# A nanobody against a bacterial Trm112 family protein

Target, a bacterial Trm112 family protein: MISKDFLEILACPLCKSDLRIDGEVLVCTHAPCGCRYAVQDDIPNMLVEDAARPCPKCGENRKWEPDADSLTCPKCGEKFVWQRAGTRAR

Starting nanobody, numbered sequentially along the chain: EVQLVESGGGLVQPGGSLRLSCVGSGRIESYVYMGWYRQAPGQEPEFLARIYYNGKTKYADSVKGRFTISRDLAKSTVYLQMDYLKPEDTAVYYCNAKDARGPEEAWGQGTQVTVSS

This is the structural model for those sequences.
């Protein structure tokens, strides 16, 4: 089991919200994000690439790319944005 | 922002030893892991070793038995002890880390290790 001390310093690697333990999974408590991170041998996999990313509306897993600034549900189109797109020339 | 500074590289004869150091910003026990990679010119980066927040370690098969990763929490430092060095170990050695909160790994600038007679 992940120690309480280590759990307190963890944050969702996508949106920085708090995480909660749900069995062998850390779940982002920010509902629009909702990413789930596996825990194996007390090591959390804190890479967004490896996370489950279920859509908050319909449950469909959302794709993520390393340069992404949003998650868009492929089934229902629900969009979650955690960072602004960086364009210099607005 | 995680900052990593490597040191300890240099020129060594075949069969010799070196110890690389990587100082991390902040408390390294709060990183999910720290580790070492190397890259020779024209080659893909190669994973070498990793140490996790709970002290567990992982090694690439190519260096198992010769390289040892360790850490000193009081000094915020991770070490790579390299023994029985061979010319094929010549490369730039990089420290990396995954902190508890960010989406990406952080990387050091690298330190050159040259094994030559």
């Amino acid at each position: 089991m992940i120690s309480k001390d280590f759990l307190e310093i963890l944050a969702c690697p996508l949106c920085k919200s708090d995480l909660r333990i749900d069995g062998e999974v850390l779940v982002c408590t920010h509902a629009p994000c909702g990413c789930r991170y596996a825990v194996q041998d007390d090591i959390p996999n804190m890479l967004v690439e490896d996370a489950a990313r279920p859509c908050p509306k319909c449950g469909e897993n959302r794709k993520w790319e390393p340069d992404a600034d949003s998650l868009t549900c492929p089934k229902c189109g629900e969009k979650f944005v955690w960072q602004r797109a960086g364009t210099r020339a607005r | 922002e995680v900052q990593l500074v490597e040191s300890g590289g240099g020129l060594v004869q075949p069969g010799g030893s070196l110890r690389l150091s990587c100082v991390g910003s902040g408390r390294i026990e709060s990183y999910v892991y720290m580790g070492w990679y190397r890259q020779a010119p024209g080659q893909e980066p190669e994973f070498l070793a990793r140490i996790y927040y709970n002290g567990k370690t992982k090694y690439a098969d190519s260096v198992k038995g010769r390289f040892t990763i360790s850490r000193d929490l009081a000094k915020s430092t991770v070490y790579l002890q390299m023994d029985y060095l061979k010319p094929e170990d010549t490369a730039v050695y990089y420290c990396n880390a995954k902190d508890a909160r960010g989406p990406e790994e952080a990387w050091g600038q690298g330190t050159q290790v040259t094994v030559s007679s």

All structures and outcomes here come from computation, and none has been measured in an assay.

## The middle of CDR3 and the rim of CDR1

Is predicted binding better after swapping the nanobody's glycine 102 to alanine, in CDR3?

Better, yes, and this candidate becomes the current lead. Gly102 grazes target Pro13, Lys16 and Met46, while alanine grazes only Pro13 and Met46, and binder Ala100 loses its contact with target Leu10. These contacts don't explain the gain, though alanine may stiffen the loop.

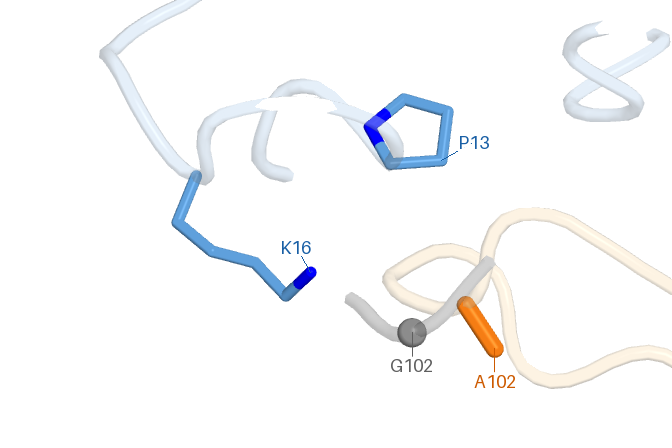
Glycine 102 to alanine near target Pro13 and Lys16, with the old side chain gray, the new one orange and target residues blue. Dashes in these pictures mark polar contacts in a single prediction; the text follows the consensus of the predictions, so the two can differ.

Where does swapping tyrosine 31 to isoleucine, in CDR1, land relative to the current lead?

Below it, in the prediction. Either side chain only brushes target Phe6, but the surroundings shift. Binder Val32 trades target Met46 for Pro44, binder Ala100 picks up Met46, and binder Glu104 comes near target Asp67, a like charge that may repel it.

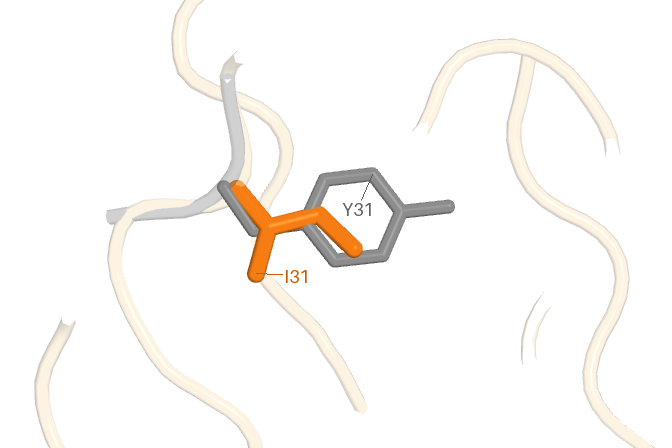
Tyrosine 31 to isoleucine, with no target residue close enough to draw.

Should glutamate 29 to tyrosine, also in CDR1, count as a predicted gain in binding?

No, it is about neutral, and the lead stays. Glutamate skims target Phe6 and Ile9, whereas tyrosine rests against Ile9. A ring suits that greasy side chain, but the contact brings no clear benefit.

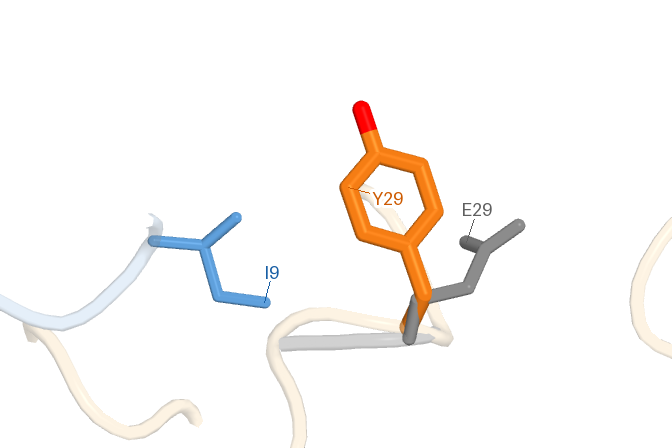
Glutamate 29 to tyrosine beside target Ile9.

After swapping tyrosine 31 to methionine, does predicted binding go down?

Yes, it goes down. The light touch on target Phe6 disappears, methionine finds no steady partner, and the nanobody sits differently. Since both a branched and a flexible replacement fare worse, the tyrosine ring may help shape CDR1.

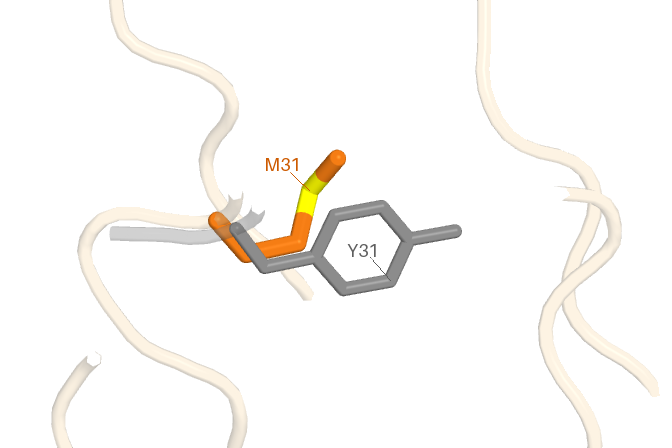
Tyrosine 31 to methionine, with the old binder laid onto the new pose and no target residue close enough to draw.

## Across the three CDR loops

Does tyrosine 52 to serine, in CDR2, improve predicted binding?

No, it is far worse. Serine still meets target Ile43, as tyrosine does, and binder Val32 gains contact with target Pro44. A small polar side chain probably covers the hydrophobic Ile43 much less well than a broad ring.

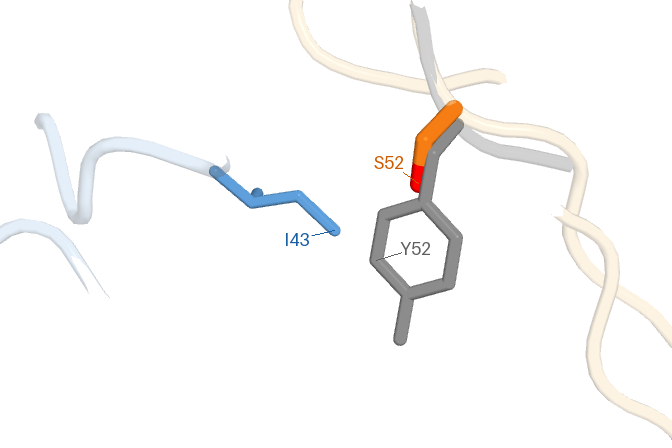
Tyrosine 52 to serine beside target Ile43.

Where does a candidate combining glutamate 29 to tyrosine with serine 30 to glycine land?

Above the current lead in the prediction, so both swaps carry forward. The old residues skim target Phe6 and Ile9, and the new ones only Ile9. Nearby, binder Val32 gains target Phe6 and Pro44 while losing Met46, and binder Ala100 gains target Ile9.

Tyr29 alone is neutral, which points to Gly30, by itself or together with the tyrosine. Glycine's flexible backbone may let CDR1 settle against the target's hydrophobic patch.

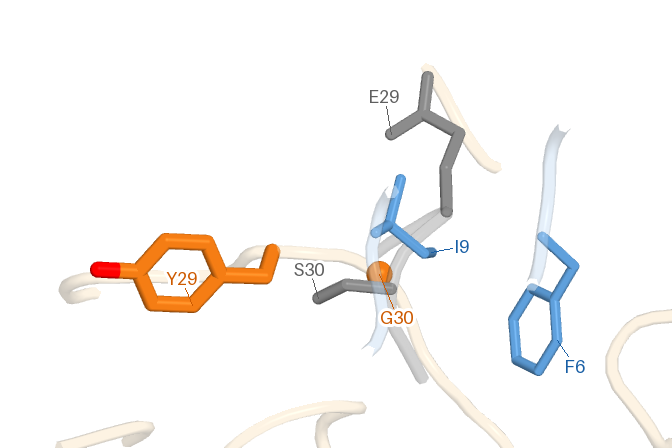
Glutamate 29 to tyrosine and serine 30 to glycine near target Phe6 and Ile9.

Is aspartate 99 to glutamate, in CDR3, expected to gain binding?

Yes, it gains, and becomes the current lead. Neither acid touches the target steadily, but binder Val32 recovers target Met46 while keeping Phe6 and Pro44. The effect seems indirect, perhaps because the longer side chain adjusts how the loops sit together.

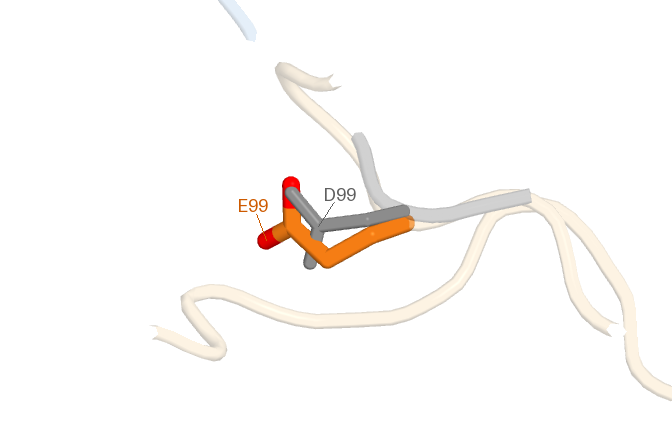
Aspartate 99 to glutamate, with no target residue close enough to draw.

With glycine 30 to serine and valine 32 to isoleucine together, does predicted binding fall?

Yes, steeply. Position 30 brushes target Ile9 either way. Ile32 keeps target Pro44 and Met46 but lacks valine's contact with Phe6, and binder Ala100 loses target Ile9. Restoring serine may undo the earlier CDR1 gain, or isoleucine may be too bulky; this candidate cannot separate the two.

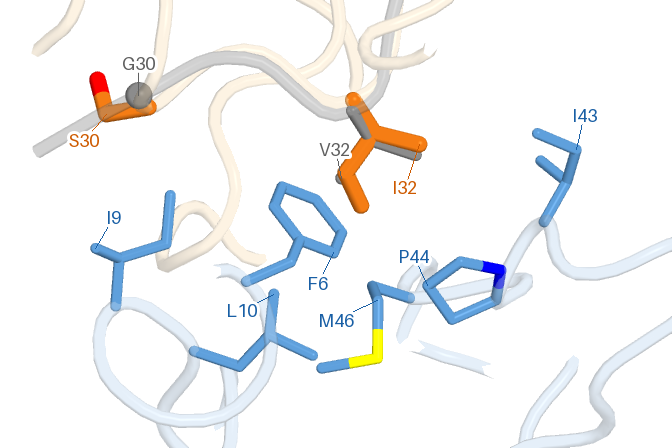
Glycine 30 to serine and valine 32 to isoleucine near target Phe6, Ile9, Leu10, Ile43, Pro44 and Met46.

## Position 53 and the end of CDR1

Is predicted binding better after tyrosine 53 to asparagine, in CDR2?

No, it is far worse. Tyr53 lies against target Phe6, Asp42 and Ile43 and hydrogen-bonds to the Asp42 backbone. With asparagine, no reliable binding arrangement emerges. It can form hydrogen bonds, but presumably lacks the reach and ring surface needed here.

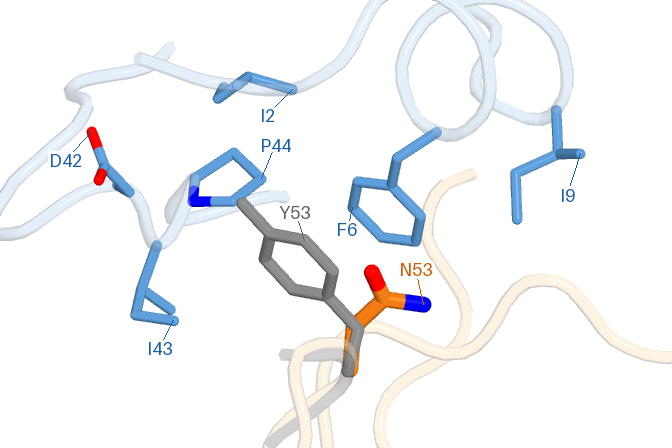
Tyrosine 53 to asparagine, laid onto the earlier design's pose, near target Ile2, Phe6, Ile9, Asp42, Ile43 and Pro44.

Where does tyrosine 33 to threonine, in CDR1, stand against the current lead?

Far below it in the prediction, with the nanobody's placement uncertain. Tyr33 only grazes target Leu47, too little to explain such a drop. Its ring may instead brace the nanobody's own loops.

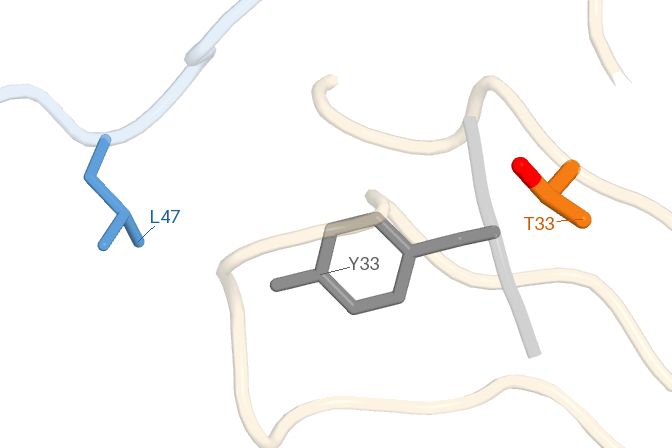
Tyrosine 33 to threonine near target Leu47.

Should valine 32 to isoleucine with tyrosine 33 to asparagine be considered a predicted gain?

No, it loses heavily, and no dependable pose is found. In the lead, Val32 nestles against target Phe6, Pro44 and Met46, while Tyr33 skims Leu47. Either swap could be responsible, although the threonine candidate suggests that losing the ring at 33 may be enough.

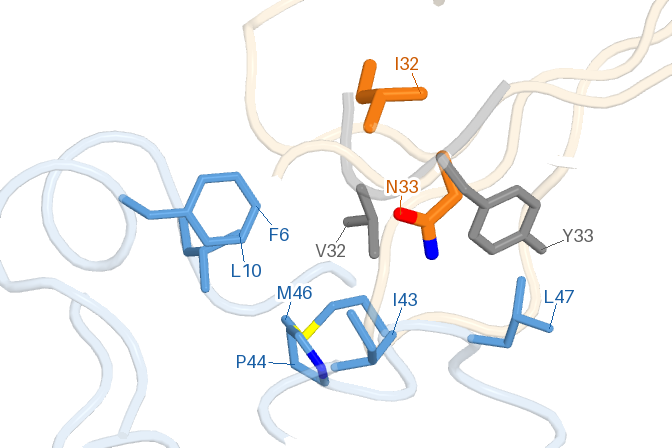
Valine 32 to isoleucine and tyrosine 33 to asparagine, laid onto the earlier design's pose, near target Phe6, Leu10, Ile43, Pro44, Met46 and Leu47.

After valine 32 to proline, does modelled binding drop?

Yes, sharply. Valine's fit against target Phe6, Pro44 and Met46 gives way to an uncertain placement. Proline is similar in size, but it restricts the backbone and removes an amide hydrogen, which could distort CDR1.

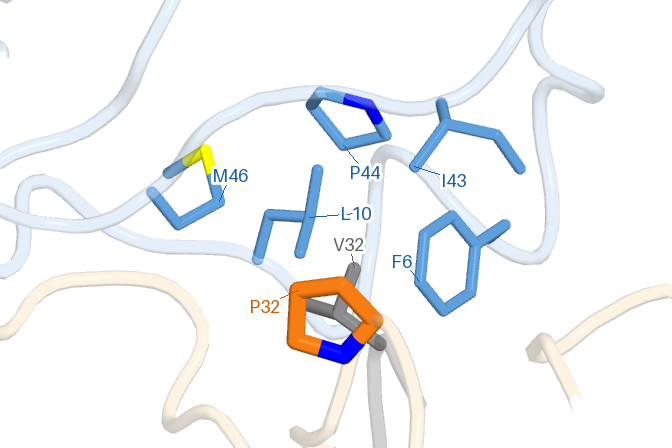
Valine 32 to proline, laid onto the earlier design's pose, near target Phe6, Leu10, Ile43, Pro44 and Met46.

## The CDR2 and CDR3 contacts

Is predicted binding better with asparagine 54 to isoleucine in CDR2 and alanine 100 to serine in CDR3?

No, it is far worse, and the complex has no trustworthy pose. In the lead, Asn54 brushes target Asp41 and Ile43, and Ala100 sits against Ile9. Isoleucine might strain the CDR2 turn, and serine puts a polar group beside a greasy residue, but neither swap is tested alone.

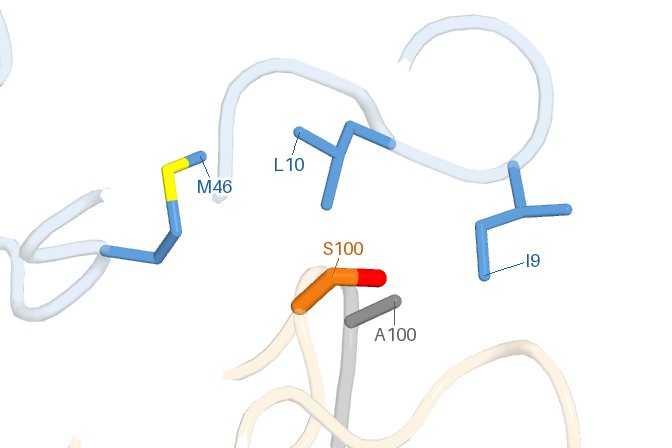
Alanine 100 to serine, laid onto the earlier design's pose, near target Ile9, Leu10 and Met46.

Where does lysine 98 to leucine, in CDR3, land relative to the current lead?

Far below it, by prediction. Lysine lies along target Met46 and Leu47 and hydrogen-bonds to the Met46 backbone. Leucine keeps both packing contacts, and binder Pro103 gains target Pro13, but the hydrogen bond is gone. That bond probably matters more than added hydrophobicity.

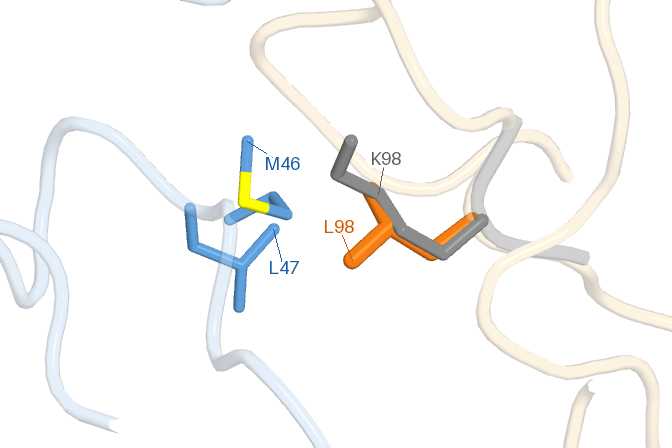
Lysine 98 to leucine beside target Met46 and Leu47.

Does tyrosine 53 to phenylalanine count as a predicted gain in binding?

No, it is a large loss, with no convincing pose. Phenylalanine keeps the ring that meets target Phe6, Asp42 and Ile43 in the lead, and lacks only the hydroxyl. Together with the asparagine candidate, this suggests the site needs a hydroxyl held at tyrosine's reach to bond with the Asp42 backbone.

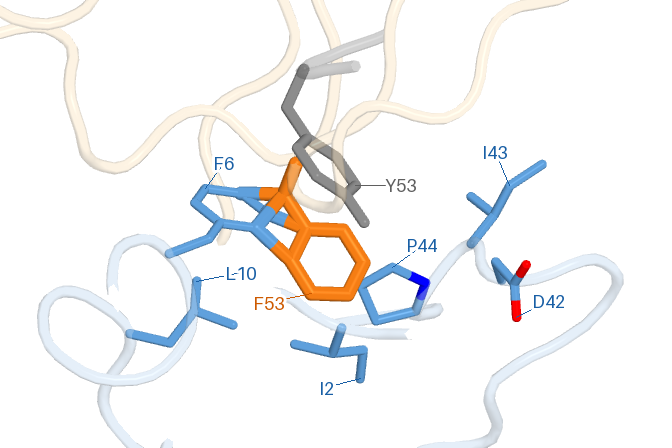
Tyrosine 53 to phenylalanine near target Ile2, Phe6, Leu10, Asp42, Ile43 and Pro44.

After alanine 100 to proline and glutamate 104 to tyrosine, both in CDR3, does predicted binding go down?

Yes, a long way. Pro100 adds target Leu10 to alanine's Ile9 contact, and Tyr104 meets target Trp64 and Pro66 just as glutamate does. However, binder Val32 loses target Met46. Either swap may disturb the way the loops sit, and the added contact does not compensate.

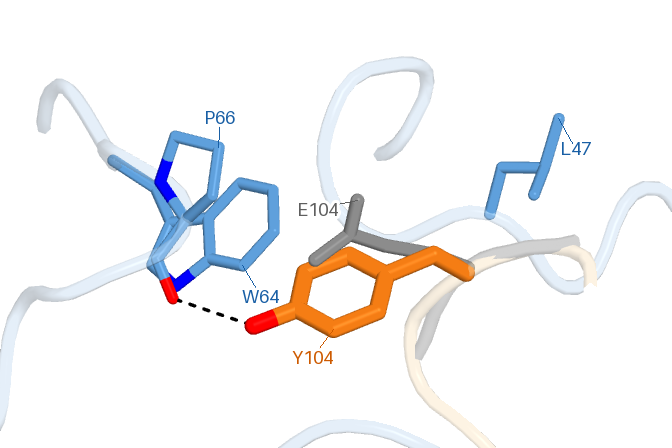
Glutamate 104 to tyrosine near target Leu47, Trp64 and Pro66.

## What the target wants from a binder

The best design carries glutamate 29 to tyrosine, serine 30 to glycine, aspartate 99 to glutamate and glycine 102 to alanine. It is predicted to bind far better than the start, with a confidently modelled interface.

Its sequence is: EVQLVESGGGLVQPGGSLRLSCVGSGRIYGYVYMGWYRQAPGQEPEFLARIYYNGKTKYADSVKGRFTISRDLAKSTVYLQMDYLKPEDTAVYYCNAKEARAPEEAWGQGTQVTVSS

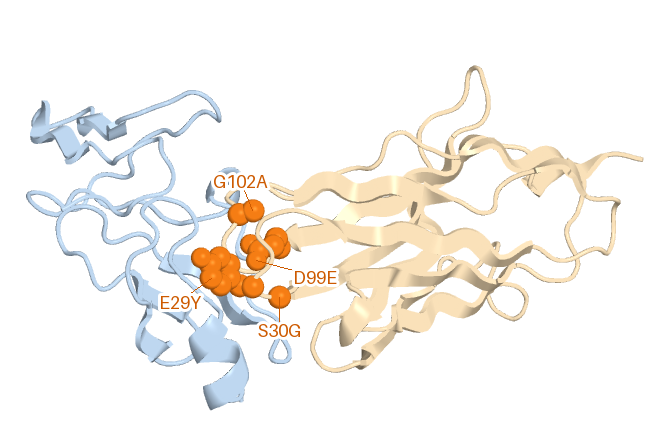
The whole final complex, with the target pale blue, the binder pale orange and side chains that differ from the start as orange spheres.

The predictions favor close packing on the target's hydrophobic residues, anchored by hydrogen bonds to its backbone. The nanobody's compact Val32 meets target Phe6, Pro44 and Met46, its aromatic Tyr52 covers Ile43, and its small Ala100 touches Ile9. Binder Tyr53 and Lys98 pair packing with bonds to the backbones of target Asp42 and Met46, so both appear to need a long side chain with a polar tip.

The rest of CDR3 extends the interface. Arg101 bonds to the backbone of target Ile9, Pro103 forms a backbone bond with Val48, and Glu104 rests on Trp64 and Pro66, though no candidate tests these positions singly.

Around this core, the predictions favor Gly30 alongside Tyr29, plus Glu99 and Ala102, all of which make little or no direct contact. They disfavor replacing the tyrosines at 31, 33, 52 and 53, putting proline at 32, or trading a backbone hydrogen bond for a purely hydrophobic side chain.